Side-chain requirements for a minibinder against a HicB family antitoxin

The site on this type II toxin-antitoxin HicB family antitoxin, from an unclassified Nitrospira, posed a problem of mixed chemistry. A helical face carried hydrophobic side chains between charged ones, while the neighbouring strands and loops presented exposed backbone, aromatic rings and several carboxylates around an arginine. A binder had to cover the nonpolar surface without stranding the charges.

Target sequence: MNVMTLGNMKAKIVFDQDAELFRGEILGLTGSADFYGKTVAELKREFKKSLKVYLDECALRTIAPYKSYSGKFVAWVGPDIHEMISIAAADENQTLNAWVKDTLTQAVSSYERT

Starting binder, 74 residues: EKKYFFYYKIDEDGNPYAKLIPYKNEEAREVFRAIFRTLVKIRILLEDEDYDEEELEELIEELRELIEELEALA

A model of the two together, with the target as the first chain:
């Protein structure tokens, strides 16, 4: 997944064949904000412009602009995977939740950018 | 239940840019994205001094259909 960063905000970058442009999809918003560009410089400029318009509109309408995540969710992984991760957690002296949290933390580290 | 608002603006140079307002309906989000893409295609088409009027009419009609679809999802 191609990710562009602007300050503490990130956007997924996808090539849009119909428009023959790159589309940015800003992440972490309660709604959606897209932008388009041909070059990295254009994408960064449009990213900033789109985010500003989104935030201004949210403020005008008294809408919380950013998603809030509790850190809790439900996943159904099937009985085989459930058994395997339970055994792995027990072998490492961890609760299942702790094992899953650590494993997911490692998995998402590949999406970070400096 | 959540609300959403379609929002776009035309800047001083005539460049359109559209904004999706908060919503949680994934189907509505995809329709709104299509609306924004159609607006971008119209802007690009109009940059050509000899733009194809039939293509513009098709894009405008597509935009109308998409807006009706979005309203039906609200």
């Amino acid at each position: 997944m191609n990710v562009m960063t602007l300050g503490n905000m990130k956007a997924k970058i996808v090539f849009d064949q119909d428009a023959e442009l790159f589309r940015g999809e800003i992440l972490g918003l309660t709604g959606s904000a897209d932008f388009y560009g041909k070059t990295v410089a254009e994408l960064k400029r449009e990213f900033k412009k789109s985010l500003k318009v989104y935030l201004d509109e949210c403020a005008l309408r008294t809408i919380a602009p950013y998603k809030s995540y509790s850190g809790k969710f439900v996943a159904w992984v099937g009985p085989d995977i459930h058994e395997m991760i339970s055994i792995a957690a027990a072998d490492e002296n961890q609760t299942l939740n702790a094992w899953v949290k650590d494993t997911l933390t490692q998995a998402v580290s590949s999406y970070e950018r400096t | 239940e959540k609300k959403y608002f379609f929002y776009y603006k035309i800047d001083e140079d005539g460049n359109p840019y559209a904004k999706l307002i908060p919503y949680k309906n994934e189907e509505a989000r995809e329709v709104f994205r299509a609306i924004f893409r159609t607006l971008v295609k119209i802007r690009i088409l109009l940059e050509d001094e000899d733009y194809d009027e039939e293509e513009l009419e098709e894009l405008i009609e597509e935009l109308r259909e998409l807006i009706e679809e979005l309203e039906a999802l609200a």

All structures and effects described here came from computation, and none was measured experimentally. Each mutant was made from, and compared with, the best design so far, termed the template. Swaps always refer to the binder.

(1) In F5M/Y7H/I44L, the original Phe5 had touched target Arg61 and Ile63, Tyr7 target Val53 and Glu57, and Ile44 target Leu21. The swaps left the predicted hold on the target looser. No reliable pose emerged, so reduced nonpolar coverage was only a possible explanation.

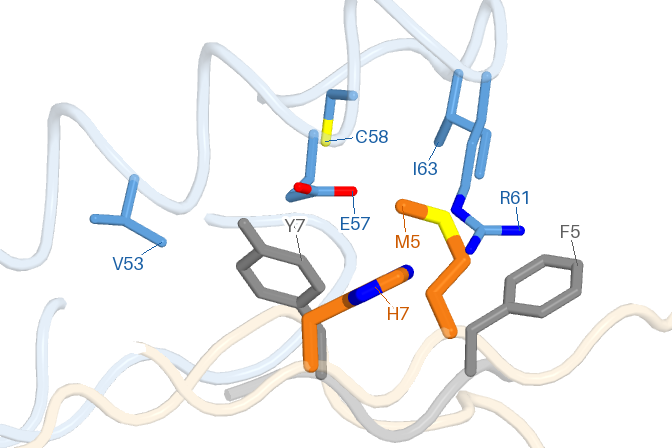
Y7H and F5M near target Val53, Glu57, Arg61 and Ile63, with old side chains gray, new ones orange and target residues blue. Each close-up shows one of several predicted models, with close polar atoms joined by dashes; the text follows the consensus of the predictions, so the two can differ.

(2) Y17S/Y23K/R33A replaced Tyr17, which lay against target Lys49 and Val53, Tyr23, hydrogen-bonded to target Ser32, and Arg33, salt-bridged to target Glu25 and Asp34. For this mutant, predicted binding was lower. Its placement was uncertain, perhaps because packing and charge pairing were removed together.

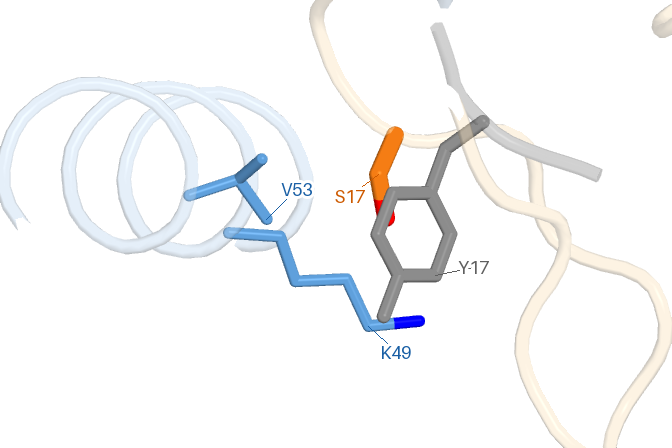
Y17S beside target Lys49 and Val53.

(3) R33I/V40R changed the same arginine and Val40, which rested on target Tyr36. When these swaps entered the template, modelled binding was weakened. The binder could not be placed with confidence; losing salt bridges and putting a charge at a nonpolar contact were both plausible causes.

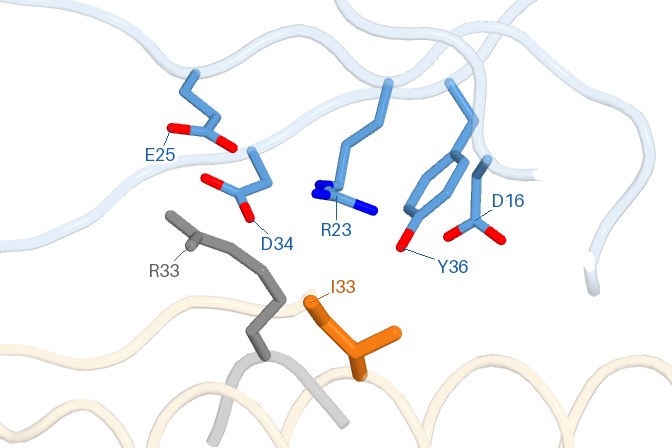
R33I with target Arg23, Glu25 and Asp34.

(4) Y17L/F32W altered Tyr17 on strand 2, next to target Lys49 and Val53, and Phe32 on helix 1, which had no stable contact. Owing to the pair, the predicted complex strengthened, and this mutant became the template. Leu17 only grazed its partners, whereas Trp32 spread across target Ser32, Ala33 and Asp34. The larger ring probably supplied the gain, although it was not tested alone.

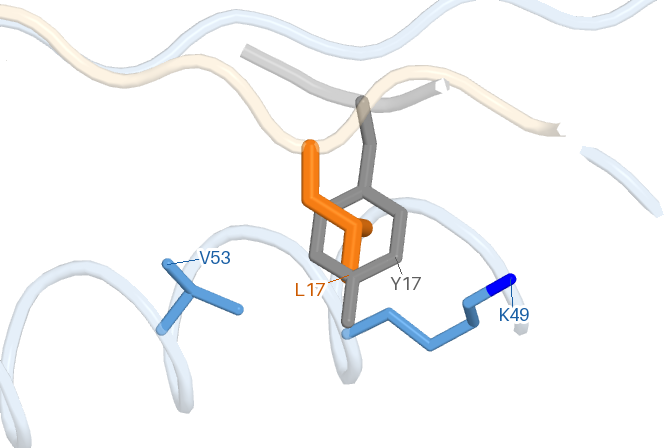
Y17L beside target Lys49 and Val53.

(5) D11G/L20S/I21R replaced Asp11, salt-bridged to target Lys49, Leu20, which brushed target Ser32, and Ile21, which met target Tyr54. This left the computed hold far looser. There was no dependable pose, but a lost charge pair and two polar replacements for hydrophobic residues could each have contributed.

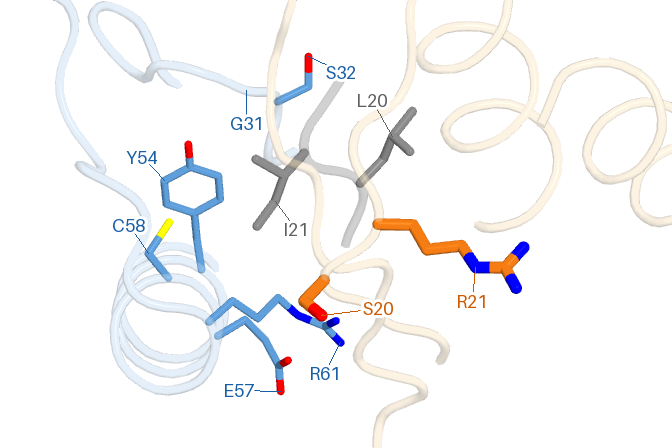
I21R and L20S, overlaid on the template's pose, near target Ser32, Tyr54 and Glu57.

(6) A18G/F36H involved Ala18, a strand residue with no persistent contact, and Phe36, which covered target Asp34 and Tyr36. Predicted binding was far lower for this pair. No credible pose was found. Glycine may have destabilized strand 2, but the swaps were not separated.

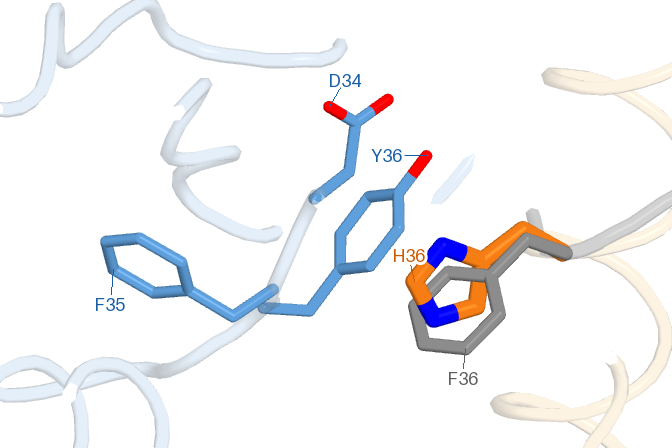
F36H near target Asp34, Phe35 and Tyr36.

(7) K24N/F36M changed Lys24, a loop residue without a steady partner, and the same Phe36. When the pair was introduced, computed binding was weakened. Asn24 also lacked a partner, while Met36 lost target Asp34 and scarcely reached target Tyr36, suggesting that a flat ring fitted this surface better.

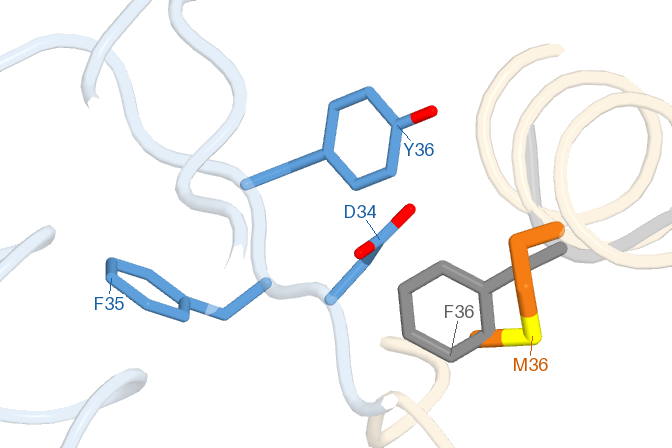
F36M near target Asp34, Phe35 and Tyr36.

(8) I21H/W32R replaced Ile21, against target Tyr54, and Trp32, across target Ser32 to Asp34. Owing to these swaps, the modelled complex weakened greatly. The pose was unresolved, possibly because both patches had lost their hydrophobic cover.

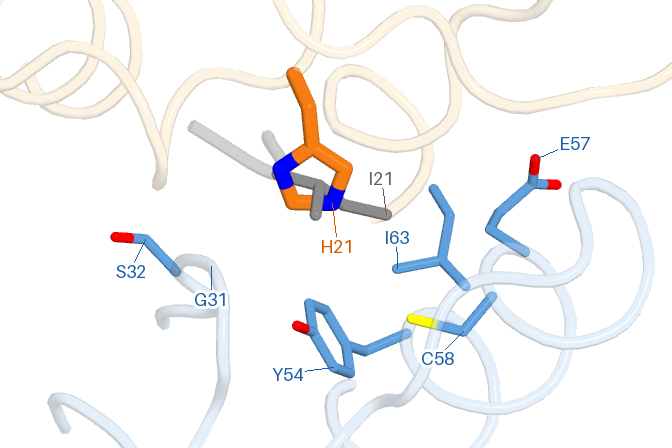
I21H, overlaid on the template's pose, near target Tyr54, Glu57, Cys58 and Ile63.

(9) Y4N/E30R/D48E altered two loop residues and one in helix 1, none in steady contact with the target. The predicted hold was left much looser. No trustworthy pose resulted, and the earlier contacts offered no explanation.

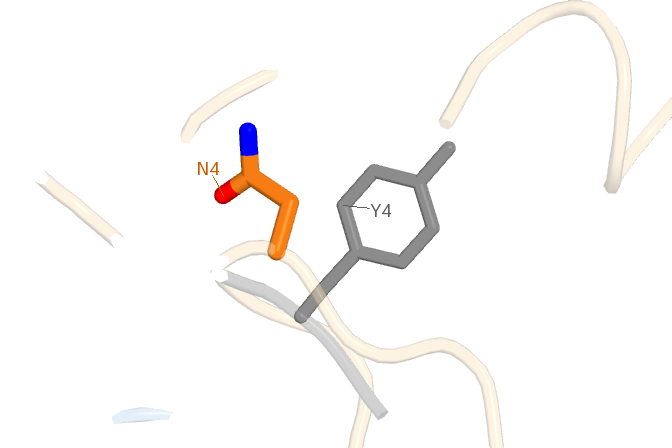
Y4N, with no target residue close enough to be drawn.

(10) In L20N/P22L/K41R, Leu20 had grazed target Ser32, Pro22 had lain against target Gly31 and Ser32, and Lys41 had paired with target Asp18. For this mutant, expected binding was much lower. It had no well-defined pose. As position 41 stayed positive, disturbance of strand 2 and its following loop seemed the likelier cause.

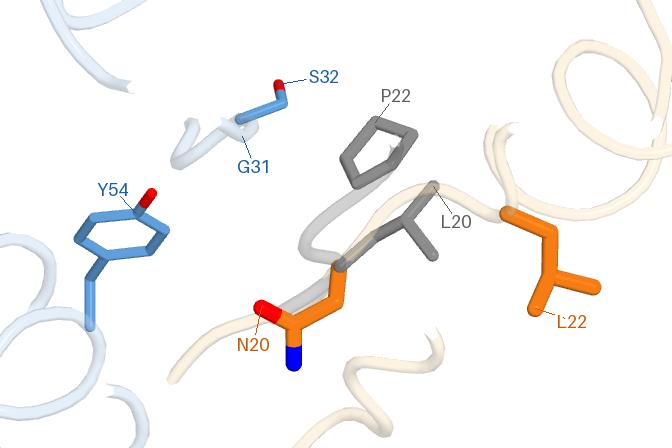
L20N and P22L near target Gly31, Ser32 and Tyr54.

(11) K2R/R33I changed Lys2, which had no lasting contact, and Arg33, the partner of target Glu25 and Asp34. With these in the template, predicted binding was weakened. Ile33 touched only target Arg23, and binder Arg29 took over the salt bridges, apparently without full compensation. Arg2 also approached the like charge of target Lys67.

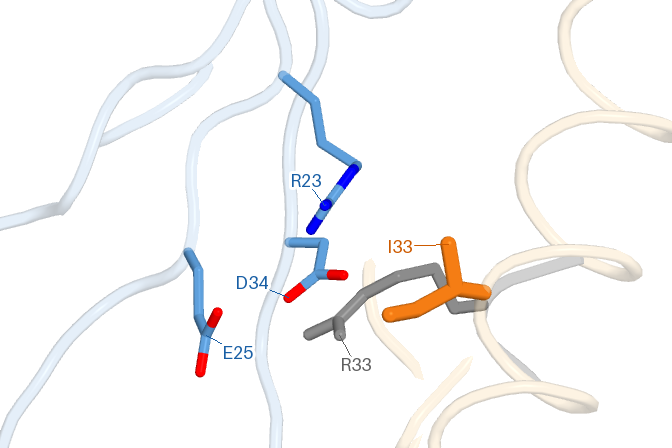
R33I with target Arg23, Glu25 and Asp34.

(12) K19V/F36H replaced Lys19, which touched target Ala33 and hydrogen-bonded to target Ser50, and Phe36, over target Asp34 and Tyr36. As a result the computed complex strengthened, and both swaps were carried forward. Val19 met target Ala33, Val53 and Tyr54, a nonpolar patch that probably suited it better than lysine, and binder Asp13 gained a salt bridge to target Lys49. His36 kept the old ring's contacts, which pointed to A18G as the likelier liability in mutant 6.

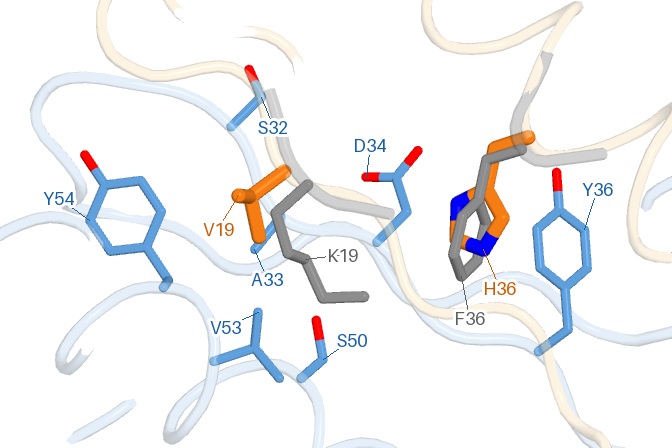
K19V and F36H among target Ala33, Asp34, Tyr36, Val53 and Tyr54.

(13) F5L/Y23W/R33Q altered Phe5, against target Arg61 and Ile63, Tyr23, which skimmed target Thr30 and Gly31, and the salt-bridging Arg33. The modelled hold was left looser. Leu5 retained only target Arg61, and Trp23 found no steady partner. Gln33 hydrogen-bonded to target Glu25 and Asp34, but a neutral amide was probably a poor substitute for the charge.

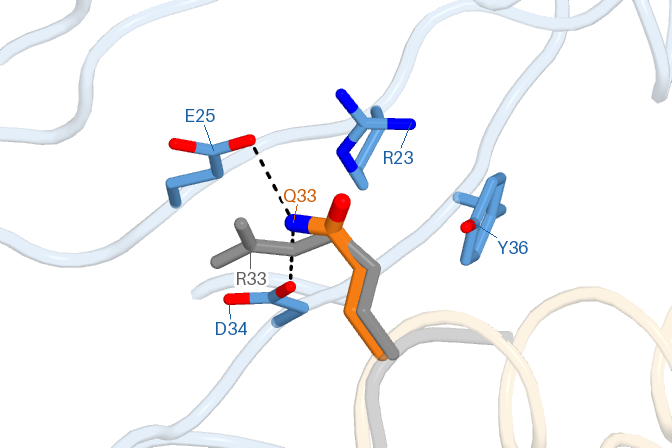
R33Q with target Arg23, Glu25 and Asp34.

(14) Y7F/R37M changed Tyr7, on target Val53 and Glu57, and Arg37, which touched target Asp18 and formed a salt bridge with target Asp16. For this pair, predicted binding was lower. Phe7 preserved its contacts, while Met37 lay against target Asp16, Ala19 and Tyr36 without pairing charges, making the lost salt bridge the likelier cause.

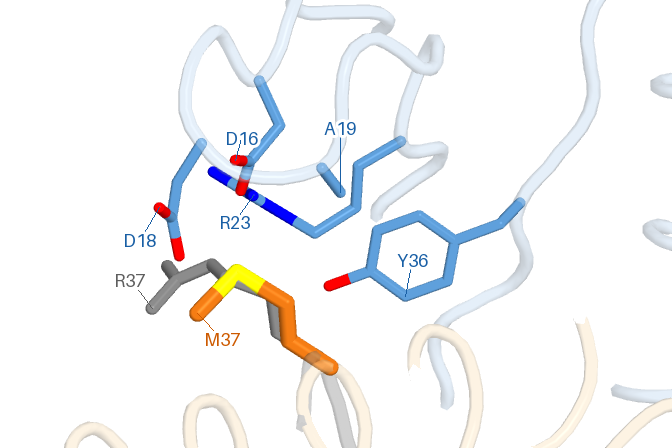
R37M among target Asp16, Asp18, Ala19 and Tyr36.

(15) F5D/A18I replaced Phe5, against target Arg61 and Ile63, and Ala18, in marginal contact with target Ala33 and Asp34. On their introduction, computed binding was severely weakened. Asp5 formed a salt bridge with target Arg61 but gave up Ile63. Ile18 added no contact, and binder Trp32 lost target Ser32 and Ala33, perhaps crowded by the branched side chain.

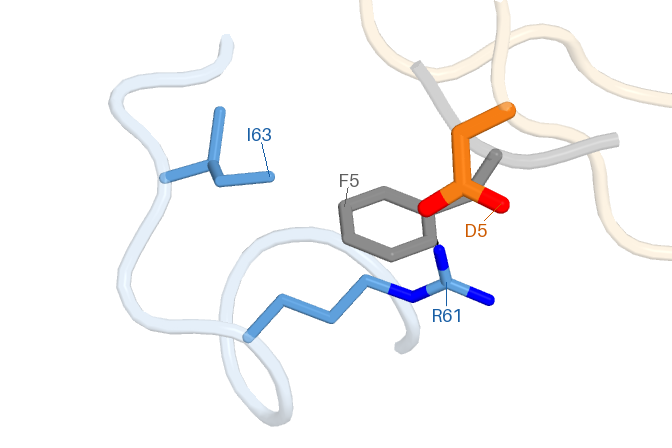
F5D beside target Arg61 and Ile63.

(16) E1G/I21F/E30R involved Glu1 and Glu30, neither with a steady partner, and Ile21, which lay among target Tyr54, Glu57, Cys58 and Ile63. Owing to the swaps, the predicted complex strengthened, giving a new template. Phe21 left Glu57 but extended to target Thr30 and Gly31, probably filling the space between helix and loop more fully. Gly1 and Arg30 made no stable contacts, though an effect of the altered charge could not be excluded.

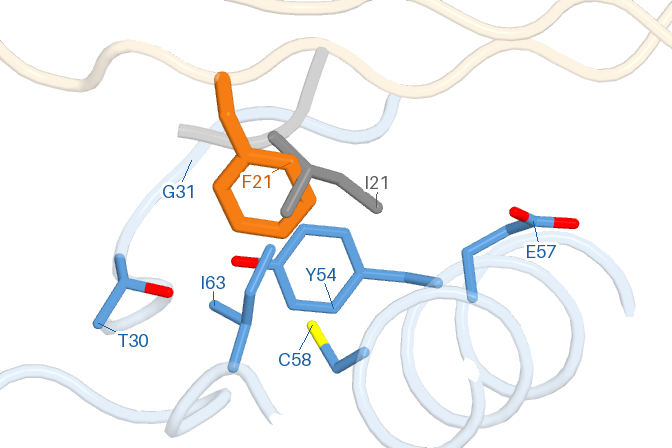
I21F among target Thr30, Gly31, Tyr54, Cys58 and Ile63.

(17) N15S/Y23T/R43K changed Asn15, which touched and hydrogen-bonded to target Glu46, Tyr23, barely reaching target Thr30, and Arg43, which had no steady contact. The swaps left the predicted hold much tighter and were retained. Ser15 kept the hydrogen bond, while Thr23 and Lys43 had no stable partners. Binder Leu20, Phe21 and Pro22 gained contacts with target Ser32, Arg61 and Thr30, respectively, and binder Asp11 no longer lay near the like charge of target Glu46. The smaller side chains may have allowed closer seating, but no single swap could be credited.

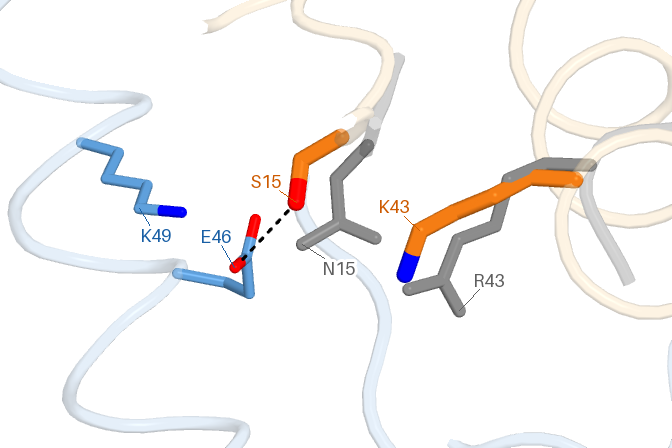
N15S and R43K, with target Glu46 and Lys49.

(18) D13Q/P22Q replaced Asp13, salt-bridged to target Lys49, and Pro22, nestled against target Thr30, Gly31 and Ile63. For this mutant, modelled binding was lower. Gln13 offered only a hydrogen bond to the lysine, and Gln22 lost Ile63 and barely met the other two. Both the charge and the compact ring may therefore have mattered.

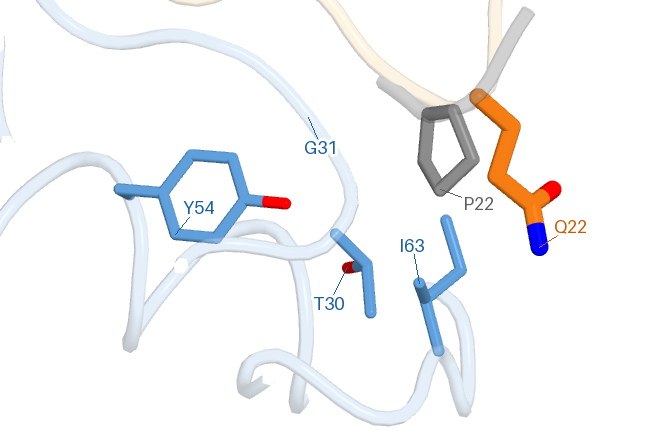
P22Q near target Thr30, Gly31 and Ile63.

(19) L20S/R37L altered Leu20, which met target Ser32 through both packing and a backbone hydrogen bond, and Arg37, paired with target Asp16 and Asp18. When these were introduced, predicted binding was greatly weakened. Ser20 kept only the backbone bond, Leu37 touched target Ala19 and Tyr36, and binder Lys41 lost its salt bridge to target Asp18. Leaving the acidic patch unpaired probably accounted for much of the loss.

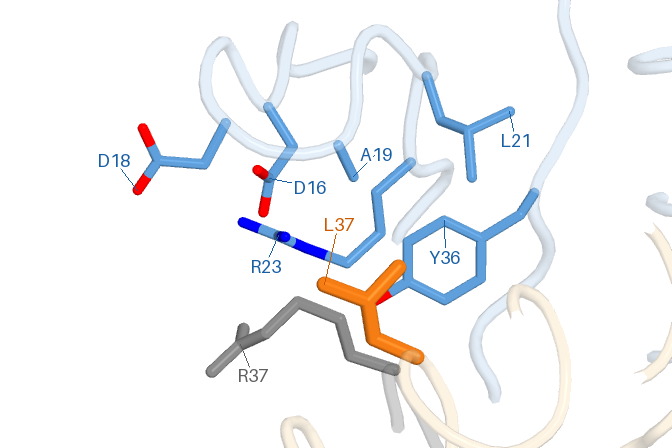
L20S/R37L shown at position 37, among target Asp16, Asp18, Ala19 and Tyr36.

The best design was mutant 17, which combined Y17L/F32W, K19V/F36H, E1G/I21F/E30R and N15S/Y23T/R43K. It had a confidently modelled interface and was predicted to bind far better than the start.

Final binder: GKKYFFYYKIDEDGSPLAVLFPTKNEEARRVWRAIHRTLVKIKILLEDEDYDEEELEELIEELRELIEELEALA

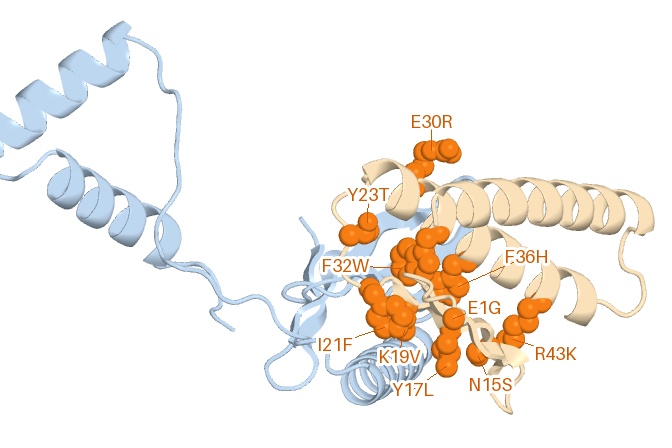
The final complex, with the target pale blue, the binder pale orange and side chains that differ from the start as orange spheres.

Although swaps were always tested in groups, the predictions favored a consistent chemistry. Along the target helix and adjoining loop, they favored hydrophobic cover from binder Tyr7, Leu17, Val19, Phe21 and Pro22, bordered by Asp11 and Asp13 for target Lys49 and a small hydrogen-bond donor, Ser15, for target Glu46. Binder Leu20 supplied packing and a backbone bond at target Ser32. Over the target strands, they favored rings at binder positions 32 and 36, with Val40 and Ile44 covering target Tyr36 and Leu21. The target's carboxylates were best met by positive side chains, despite the nearby target Arg23: binder Arg33 for Glu25 and Asp34, Arg37 for Asp16 and Asp18, and Lys41 for Asp18. The predictions disfavored mutants that neutralized binder position 33 or 37, placed polar side chains at 20 to 22, or replaced Phe5 or Ala18.